Scientist: The target is a RelE/ParE family plasmid stabilization system protein from Capnocytophaga: MKIKWTFEAKMSYYDTLDYWYEHNGSYEYSLKIMEATKEVESKISENPYLSSKYSKKLNLFKIFFLKGKFVLYYKVLIQENTIEIYSFRSTKQKPIFM

The starting antibody Fv, numbered sequentially along its heavy (H:) and light (L:) chains, is: VH: QVQLVQSGAEVKKPGSSVKVSCKASGYTSPFQPMSWVRQAPGQGLEYLGYILLVDGETNYNDKFKGRVTITADKSTSTAYMELSSLRSEDTAVYYCARFRSNDSEVFRSVWGQGTMVTVSS VL: DVVMTQSPLSLPVTLGQPASISCRSSQSLLLVDGSSYLYWFQQRPGQSPRRLIYKGSNRDSGVPDRFSGSGSGTDFTLKISRVEAEDVGVYYCMQLLRVPLTFGQGTKLEIK

Modelled complex:
């Protein structure tokens, strides 16, 4: 399936990479987050249901990665053969609608 | 403080290409995307695309039918926008910009000074 | 694409009087985080655009308090409580939720 990000989700992901680059004074952790995110994109692209949890309240799937430090929220648009990534968040942030 | 400085004005013939540069100075991060927007004389703003400097990931506005190519040199914090197969309607001021969703002293939205590109016979 | 529609396109105002600019999006800009991803920019004659308002109602630092934004979802308003001579220029709304990023047509504010 194709992966498509909303602009806000993509910018939130880039902002997270930039935060850790500035915070650490090095890009190593930011690259680790990028690598882990790409692995998750590949995983959900092949099977969007296998390693994820579904939120009935949000009508979104979510998948945690990198030792549970980050989460992707996404929709599966079956008719478009597309997964739309709706949000990228650190698990330090408040949850979107518990 | 971030500044975006663009290359100088250009005059081009129809069918040729133009490449505009945008150099970031001050706080520069390879994880900050650089966007390109244009403004035809007396008209509004139009999005062209963006690039993430760290890995060269791009997003393009499909309206340009693949005529836009955005590249970057992360070692110099410089982005480039190339527009090919120029037409007279491509005459515009071309801006680079960083768009931020929030107000932040470190990550403010900022625009370059603009580059006038004139396409004429 | 998300279509952004501004009105009016031309706005002559007497100095010291209020001004109001409307922006409507073809799709909701409200995200599950409770924010609307609508932004207002000012372009003074001969200058690059400058951000005034982020996320519908939040004034950027250094922007005078006579500027305010309101609205949510699809309908947004920029207000200037008392227009000053330096406020002359073109005002744009822009959405930052979906690519391609899209702008309203612009509203040209002039002093009569």
């Amino acid at each position: 399936m194709k992966i498509k990000w909303t602009f806000e989700a993509k910018m939130s992901y880039y902002d997270t990479l930039d935060y850790w680059y500035e915070h650490n004074g090095s890009y190593e952790y930011s690259l680790k987050i990028m690598e882990a995110t790409k692995e998750v994109e590949s995983k959900i692209s092949e099977n969007p249901y296998l390693s994820s949890k579904y939120s009935k309240k949000l009508n979104l799937f979510k998948i945690f990665f990198l030792k549970g430090k980050f989460v992707l929220y996404y929709k599966v648009l079956i008719q478009e053969n597309t997964i739309e990534i709706y949000s990228f968040r650190s698990t330090k942030q408040k949850p979107i609608f518990m | 403080q971030v500044q975006l400085v663009q290359s100088g004005a250009e005059v081009k013939k129809p069918g040729s290409s133009v490449k505009v540069s945008c150099k970031a100075s001050g706080y520069t991060s390879p994880f900050q995307p650089m966007s390109w927007v244009r403004q035809a004389p007396g008209q509004g703003l139009e999005y062209l695309g963006y690039i993430l400097l760290v890995d060269g990931e791009t997003n393009y506005n499909d309206k340009f039918k693949g005529r836009v190519t955005i590249t970057a040199d992360k070692s110099t914090s410089t982005a480039y926008m190339e527009l090919s197969s120029l037409r007279s309607e491509d005459t515009a001021v071309y801006y680079c910009a960083r768009f931020r969703s929030n107000d932040s002293e470190v990550f403010r939205s900022v625009w370059g000074q603009g580059t006038m590109v004139t396409v004429s016979s | 694409d998300v279509v952004m529609t501004q009105s009016p396109l031309s706005l002559p105002v007497t100095l010291g009087q209020p001004a109001s600019i409307s922006c409507r999006s073809s799709q909701s800009l409200l995200l599950v985080d409770g924010s609307s991803y609508l932004y207002w920019f000012q372009q003074r004659p001969g200058q690059s655009p400058r951000r005034l308002i982020y996320k519908g109602s939040n004034r950027d630092s250094g922007v005078p308090d006579r500027f305010s934004g309101s609205g949510s979802g699809t309908d947004f308003t920029l207000k200037i409580s008392r227009v000053e001579a330096e406020d002359v220029g073109v005002y744009y709304c822009m959405q930052l939720l979906r690519v391609p990023l899209t702008f309203g047509q612009g509203t040209k504010l002039e002093i009569k």

Colleague: All structures and binding effects here are predictions from modelled interfaces, not measurements.

Scientist: Does the H:L52D variant show enhanced affinity over the starting design?

Colleague: Yes, predicted affinity is enhanced, and it becomes the reference. In CDR-H2, H:Leu52 simply rests against target Tyr14. Aspartate keeps that contact, hydrogen-bonds to the tyrosine and forms a salt bridge with target Lys10. These polar partners probably explain the gain, although the pose also shifts, rearranging CDR-H1 contacts.

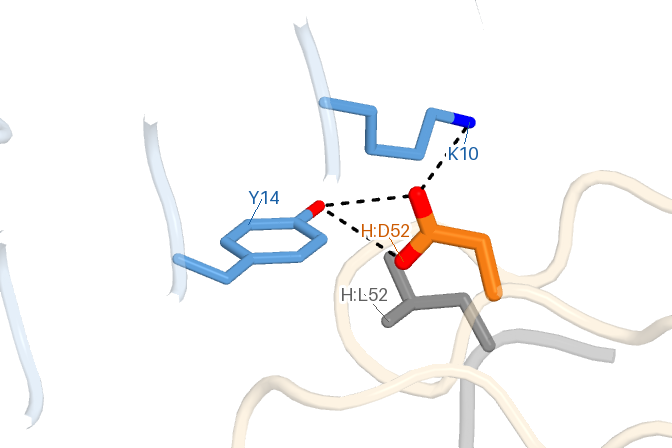
H:L52D, with the old binder overlaid on the new pose, the old side chain gray, the new one orange, and target Lys10 and Tyr14 blue. Each close-up shows one of several predicted models, with close polar atoms joined by dashes; only those that persist from model to model count as bonds in the text.

Scientist: What verdict would you give H:S104E?

Colleague: Neutral; predicted binding is flat, so the reference stays. H:Ser104 in CDR-H3 hydrogen-bonds to target Glu22, whereas glutamate puts a like charge beside it. A new salt bridge between L:Asp33 and target Arg89 may offset the repulsion.

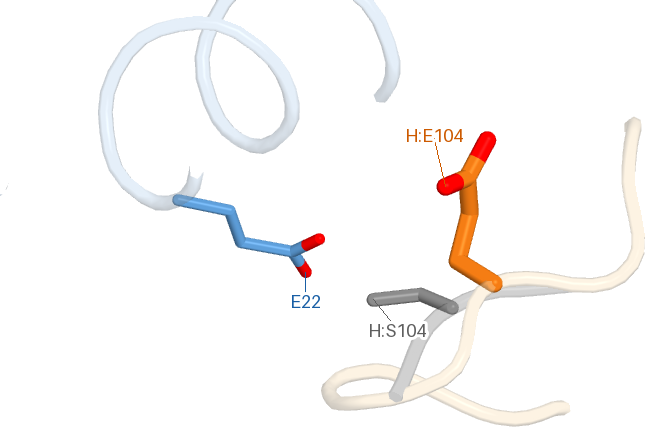
H:S104E beside target Glu22.

Scientist: In short, what is the expected effect of H:Q32R?

Colleague: It is expected to diminish binding. H:Gln32 in CDR-H1 hydrogen-bonds to target Asp15. Arginine forms salt bridges with target Asp15 and Asp18 and touches Met11. That looks attractive, so the contacts do not readily explain the decline.

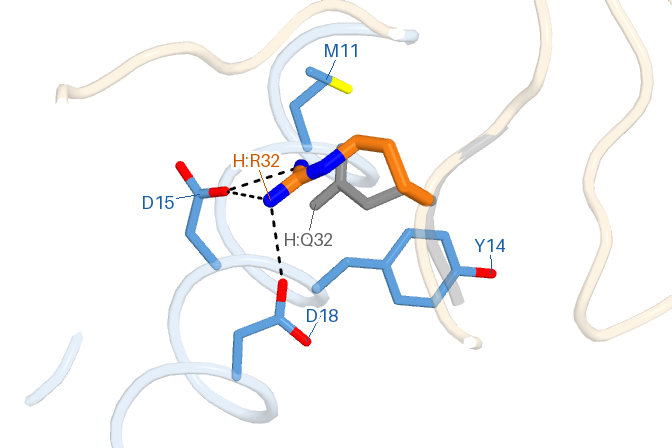
H:Q32R with target Met11, Tyr14, Asp15 and Asp18.

Scientist: Does H:F107L enhance affinity over the reference?

Colleague: No, predicted affinity is diminished. The H:Phe107 ring in CDR-H3 lies along target Asp18, Tyr21 and Glu22, while leucine reaches only Asp18. The broader aromatic surface probably covers this stretch of helix better.

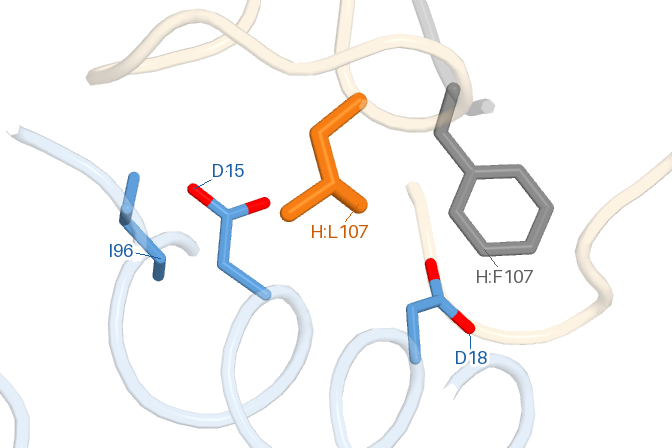
H:F107L, with the old binder overlaid on the new pose, and target Asp15, Asp18 and Ile96.

Scientist: What is your verdict on H:F31L/H:Y50V?

Colleague: Unfavourable; computed binding goes down. H:Phe31 in CDR-H1 nestles among target Tyr14, Leu17, Tyr27 and Met34, and leucine loses Tyr27 and Met34. In CDR-H2, H:Val50 still meets target Phe7, as the tyrosine does. Reduced hydrophobic coverage is a plausible cause, but neither mutation can be blamed alone.

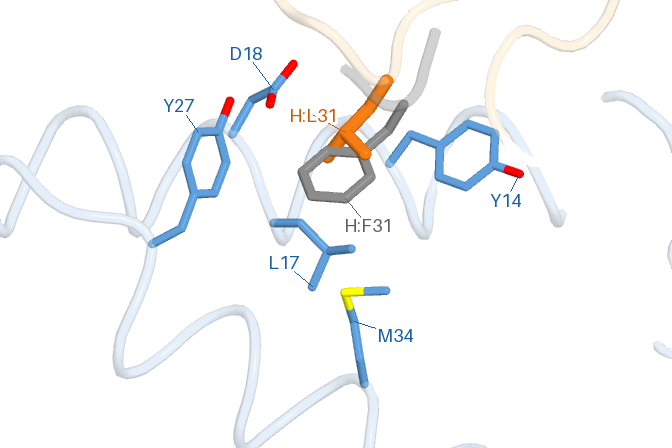
H:F31L with target Tyr14, Leu17, Asp18, Tyr27 and Met34.

Scientist: What should I expect from H:Q32K?

Colleague: Weaker predicted binding. Lysine replaces the glutamine's hydrogen bond to target Asp15 with salt bridges to Asp15 and Asp18, much as arginine does. Perhaps stripping water from a charged group here costs more than those bridges repay.

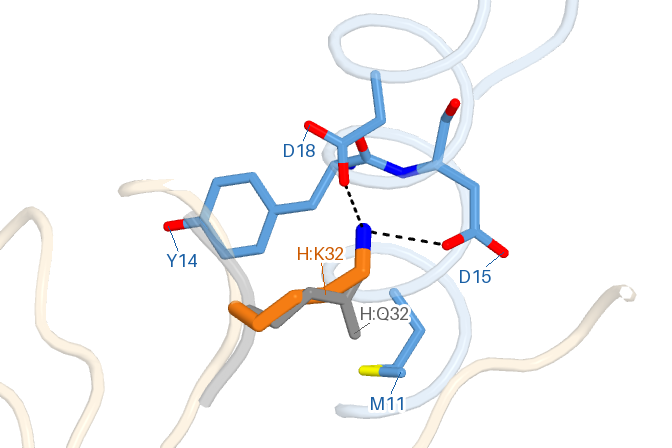
H:Q32K with target Met11, Tyr14, Asp15 and Asp18.

Scientist: Does H:F31M show enhanced affinity?

Colleague: No, modelled affinity is diminished. Methionine retains the contacts with target Tyr14, Leu17 and Tyr27 but misses Met34, and neighbouring H:Pro30 loses target Tyr27. In this reference, a flexible chain may fill the patch less well than a ring.

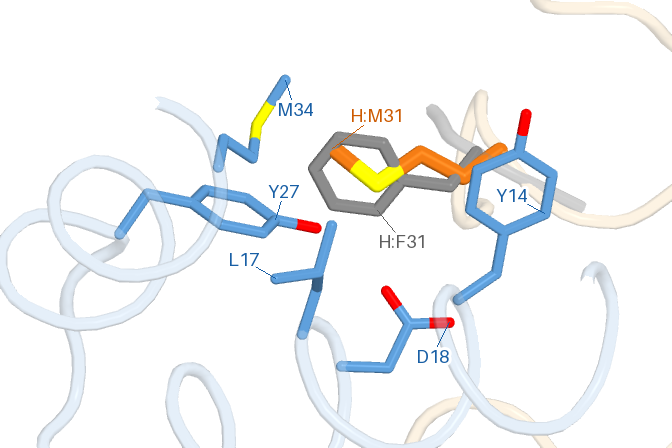
H:F31M with target Tyr14, Leu17, Asp18, Tyr27 and Met34.

Scientist: How would you judge H:P30F/H:D52Q?

Colleague: Unfavourable; predicted binding falls. In CDR-H1, H:Phe30 keeps the proline's contact with target Tyr27, adding Tyr21 and a backbone hydrogen bond to Asp18. H:Gln52 still touches target Tyr14, but loses the hydrogen bond to it and the Lys10 salt bridge. That loss may dominate, though paired mutations and a shifted pose leave the cause uncertain.

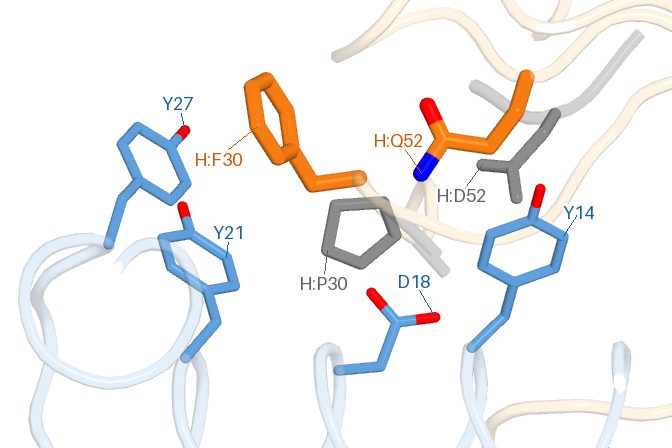
H:P30F/H:D52Q, with the old binder overlaid on the new pose, and target Tyr14, Asp18, Tyr21 and Tyr27.

Scientist: Briefly, what is the expected effect of H:S29P?

Colleague: It is expected to diminish binding. H:Ser29 in CDR-H1 hydrogen-bonds to target Asp18, while proline makes no lasting target contact. Proline cannot donate a hydrogen bond and also restricts the backbone, either of which could matter.

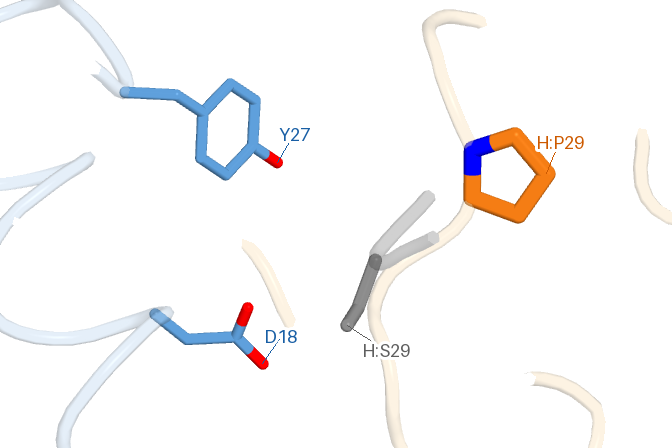
H:S29P with target Asp18 and Tyr27.

Scientist: Does H:N102G/L:L31I enhance affinity over the reference?

Colleague: Yes, predicted affinity is enhanced, and both mutations join H:L52D in the reference. In CDR-H3, glycine preserves the asparagine's backbone hydrogen bond to target Asp15, which needs no side chain. In CDR-L1, isoleucine keeps the leucine's contact with target Glu8 but loses Tyr86. Elsewhere, H:Ser101 and L:Tyr37 gain contact with target Met11, and L:Val32 with target Ser87. The loops may settle better, but the credit cannot be assigned to either mutation.

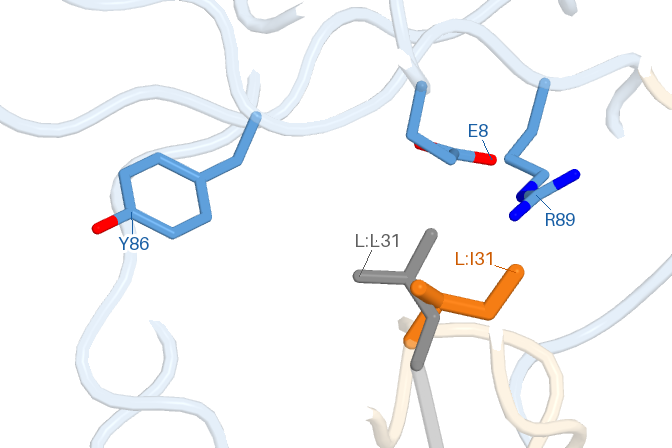
L:L31I with target Glu8, Tyr86 and Arg89.

Scientist: What verdict would you give L:Y37S?

Colleague: Strongly favourable; predicted binding rises substantially, making this the reference. L:Tyr37 in CDR-L1 leans against target Glu8 and Met11. Serine gives up Met11 but hydrogen-bonds to Glu8, and so now do H:Ser101 and L:Tyr39. Removing the bulky ring probably lets these hydroxyls gather around the carboxylate.

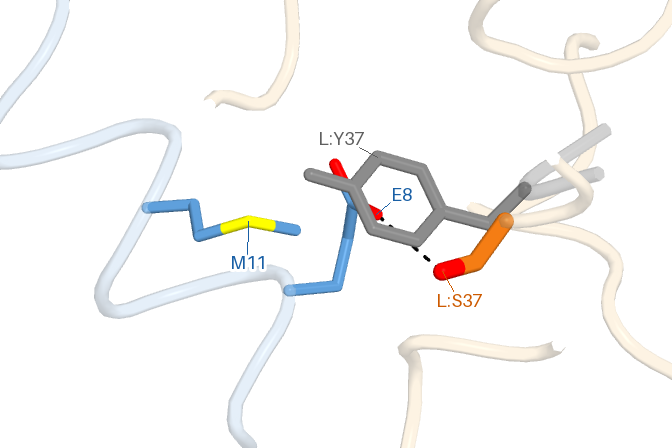
L:Y37S with target Glu8 and Met11.

Scientist: What effect is expected from H:F31V/L:Y54W?

Colleague: Essentially none on predicted binding, so the reference stays. Of the phenylalanine's target partners, H:Val31 keeps only Tyr14. Framework residue L:Tyr54 touches target Ile96, whereas tryptophan finds no consistent partner. The contacts do not explain why these losses are tolerated.

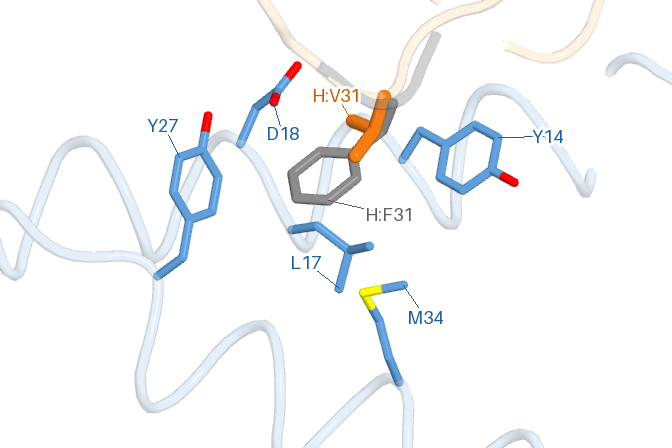
H:F31V with target Tyr14, Leu17, Asp18, Tyr27 and Met34.

Scientist: Does H:Q32V/L:S37W show enhanced affinity?

Colleague: No, predicted affinity is greatly diminished. In this reference, H:Gln32 lies against target Tyr14 and hydrogen-bonds to Asp15 and the Met11 backbone; valine merely grazes target Asp18. L:Trp37 contacts target Glu8 and Met11 but lacks the serine's hydrogen bond to Glu8. Losing polar anchors on both chains is the likely cause, though their shares are unknown.

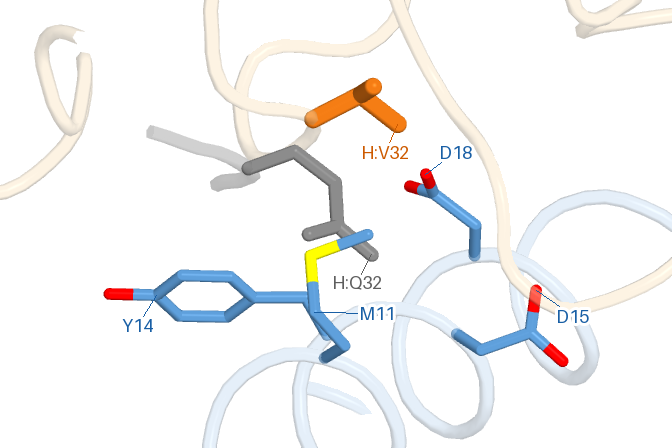
H:Q32V with target Met11, Tyr14, Asp15 and Asp18.

Scientist: What is your verdict on H:S101L?

Colleague: Unfavourable; modelled binding goes down. H:Ser101 in CDR-H3 hydrogen-bonds to target Glu8 and Ser12, touches Met11 and makes a backbone hydrogen bond to Asp15. Leucine sits against Glu8, Met11 and Ser12 with none of those bonds, suggesting that hydrophobic bulk is a poor substitute for a small hydroxyl here.

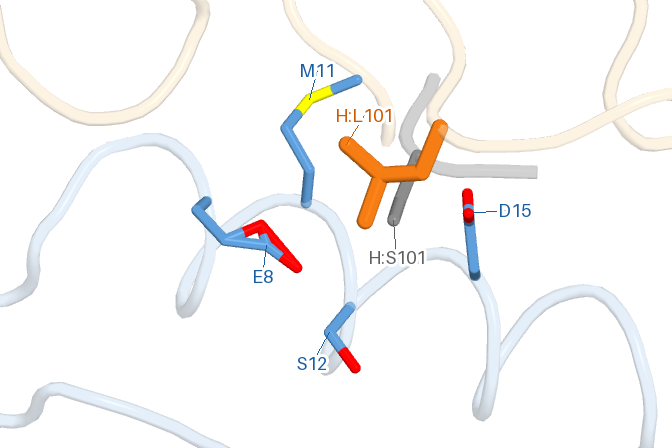
H:S101L with target Glu8, Met11, Ser12 and Asp15.

Scientist: What is the expected effect of H:F31M/L:L30Y?

Colleague: It is expected to leave binding about the same, and the reference stays. Methionine again loses target Met34. In CDR-L1, tyrosine keeps the leucine's backbone hydrogen bond to target Tyr86. Since H:F31M alone is unfavourable in an earlier reference, either L:L30Y compensates or the intervening mutations make the ring less important.

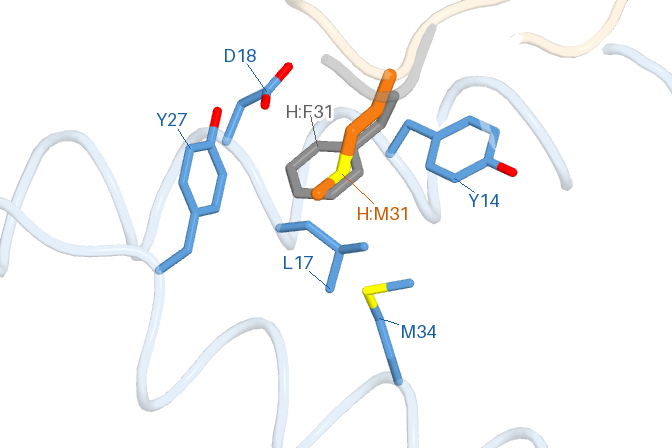
H:F31M with target Tyr14, Leu17, Asp18, Tyr27 and Met34.

Scientist: Which variant is best overall?

Colleague: H:L52D/H:N102G/L:L31I/L:Y37S has a confidently modelled interface and is predicted to bind far better than the start. Its sequence is: VH: QVQLVQSGAEVKKPGSSVKVSCKASGYTSPFQPMSWVRQAPGQGLEYLGYIDLVDGETNYNDKFKGRVTITADKSTSTAYMELSSLRSEDTAVYYCARFRSGDSEVFRSVWGQGTMVTVSS VL: DVVMTQSPLSLPVTLGQPASISCRSSQSLLIVDGSSSLYWFQQRPGQSPRRLIYKGSNRDSGVPDRFSGSGSGTDFTLKISRVEAEDVGVYYCMQLLRVPLTFGQGTKLEIK

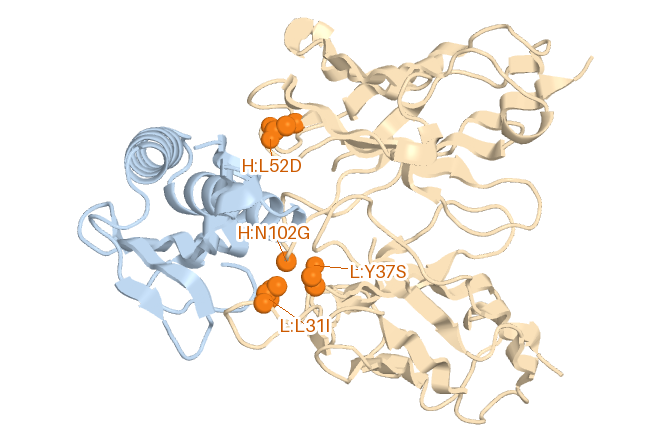
The whole final complex, with the target pale blue, the binder pale orange and side chains that differ from the start as orange spheres.

Scientist: What does this target want from a binder?

Colleague: The predictions favour compact polar groups matched to its helical face. Serines at L:37 and H:101 join L:Tyr39 around target Glu8, and aspartate at H:52 pairs with target Lys10 and Tyr14. Neutral glutamine at H:32 suits target Asp15, as serine at H:29 suits target Asp18. H:Gly102 and L:Ile31 are favoured as a pair.

Around these, the predictions favour an aromatic ring at H:107, lying along target Asp18, Tyr21 and Glu22. Phenylalanine at H:31 covers the Tyr14, Leu17, Tyr27 and Met34 patch of the target most fully, although some combinations tolerate its replacement.

They argue against bulky side chains at L:37 or H:101, proline at H:29, leucine at H:107, and positive charge at H:32, even with acidic target residues within reach.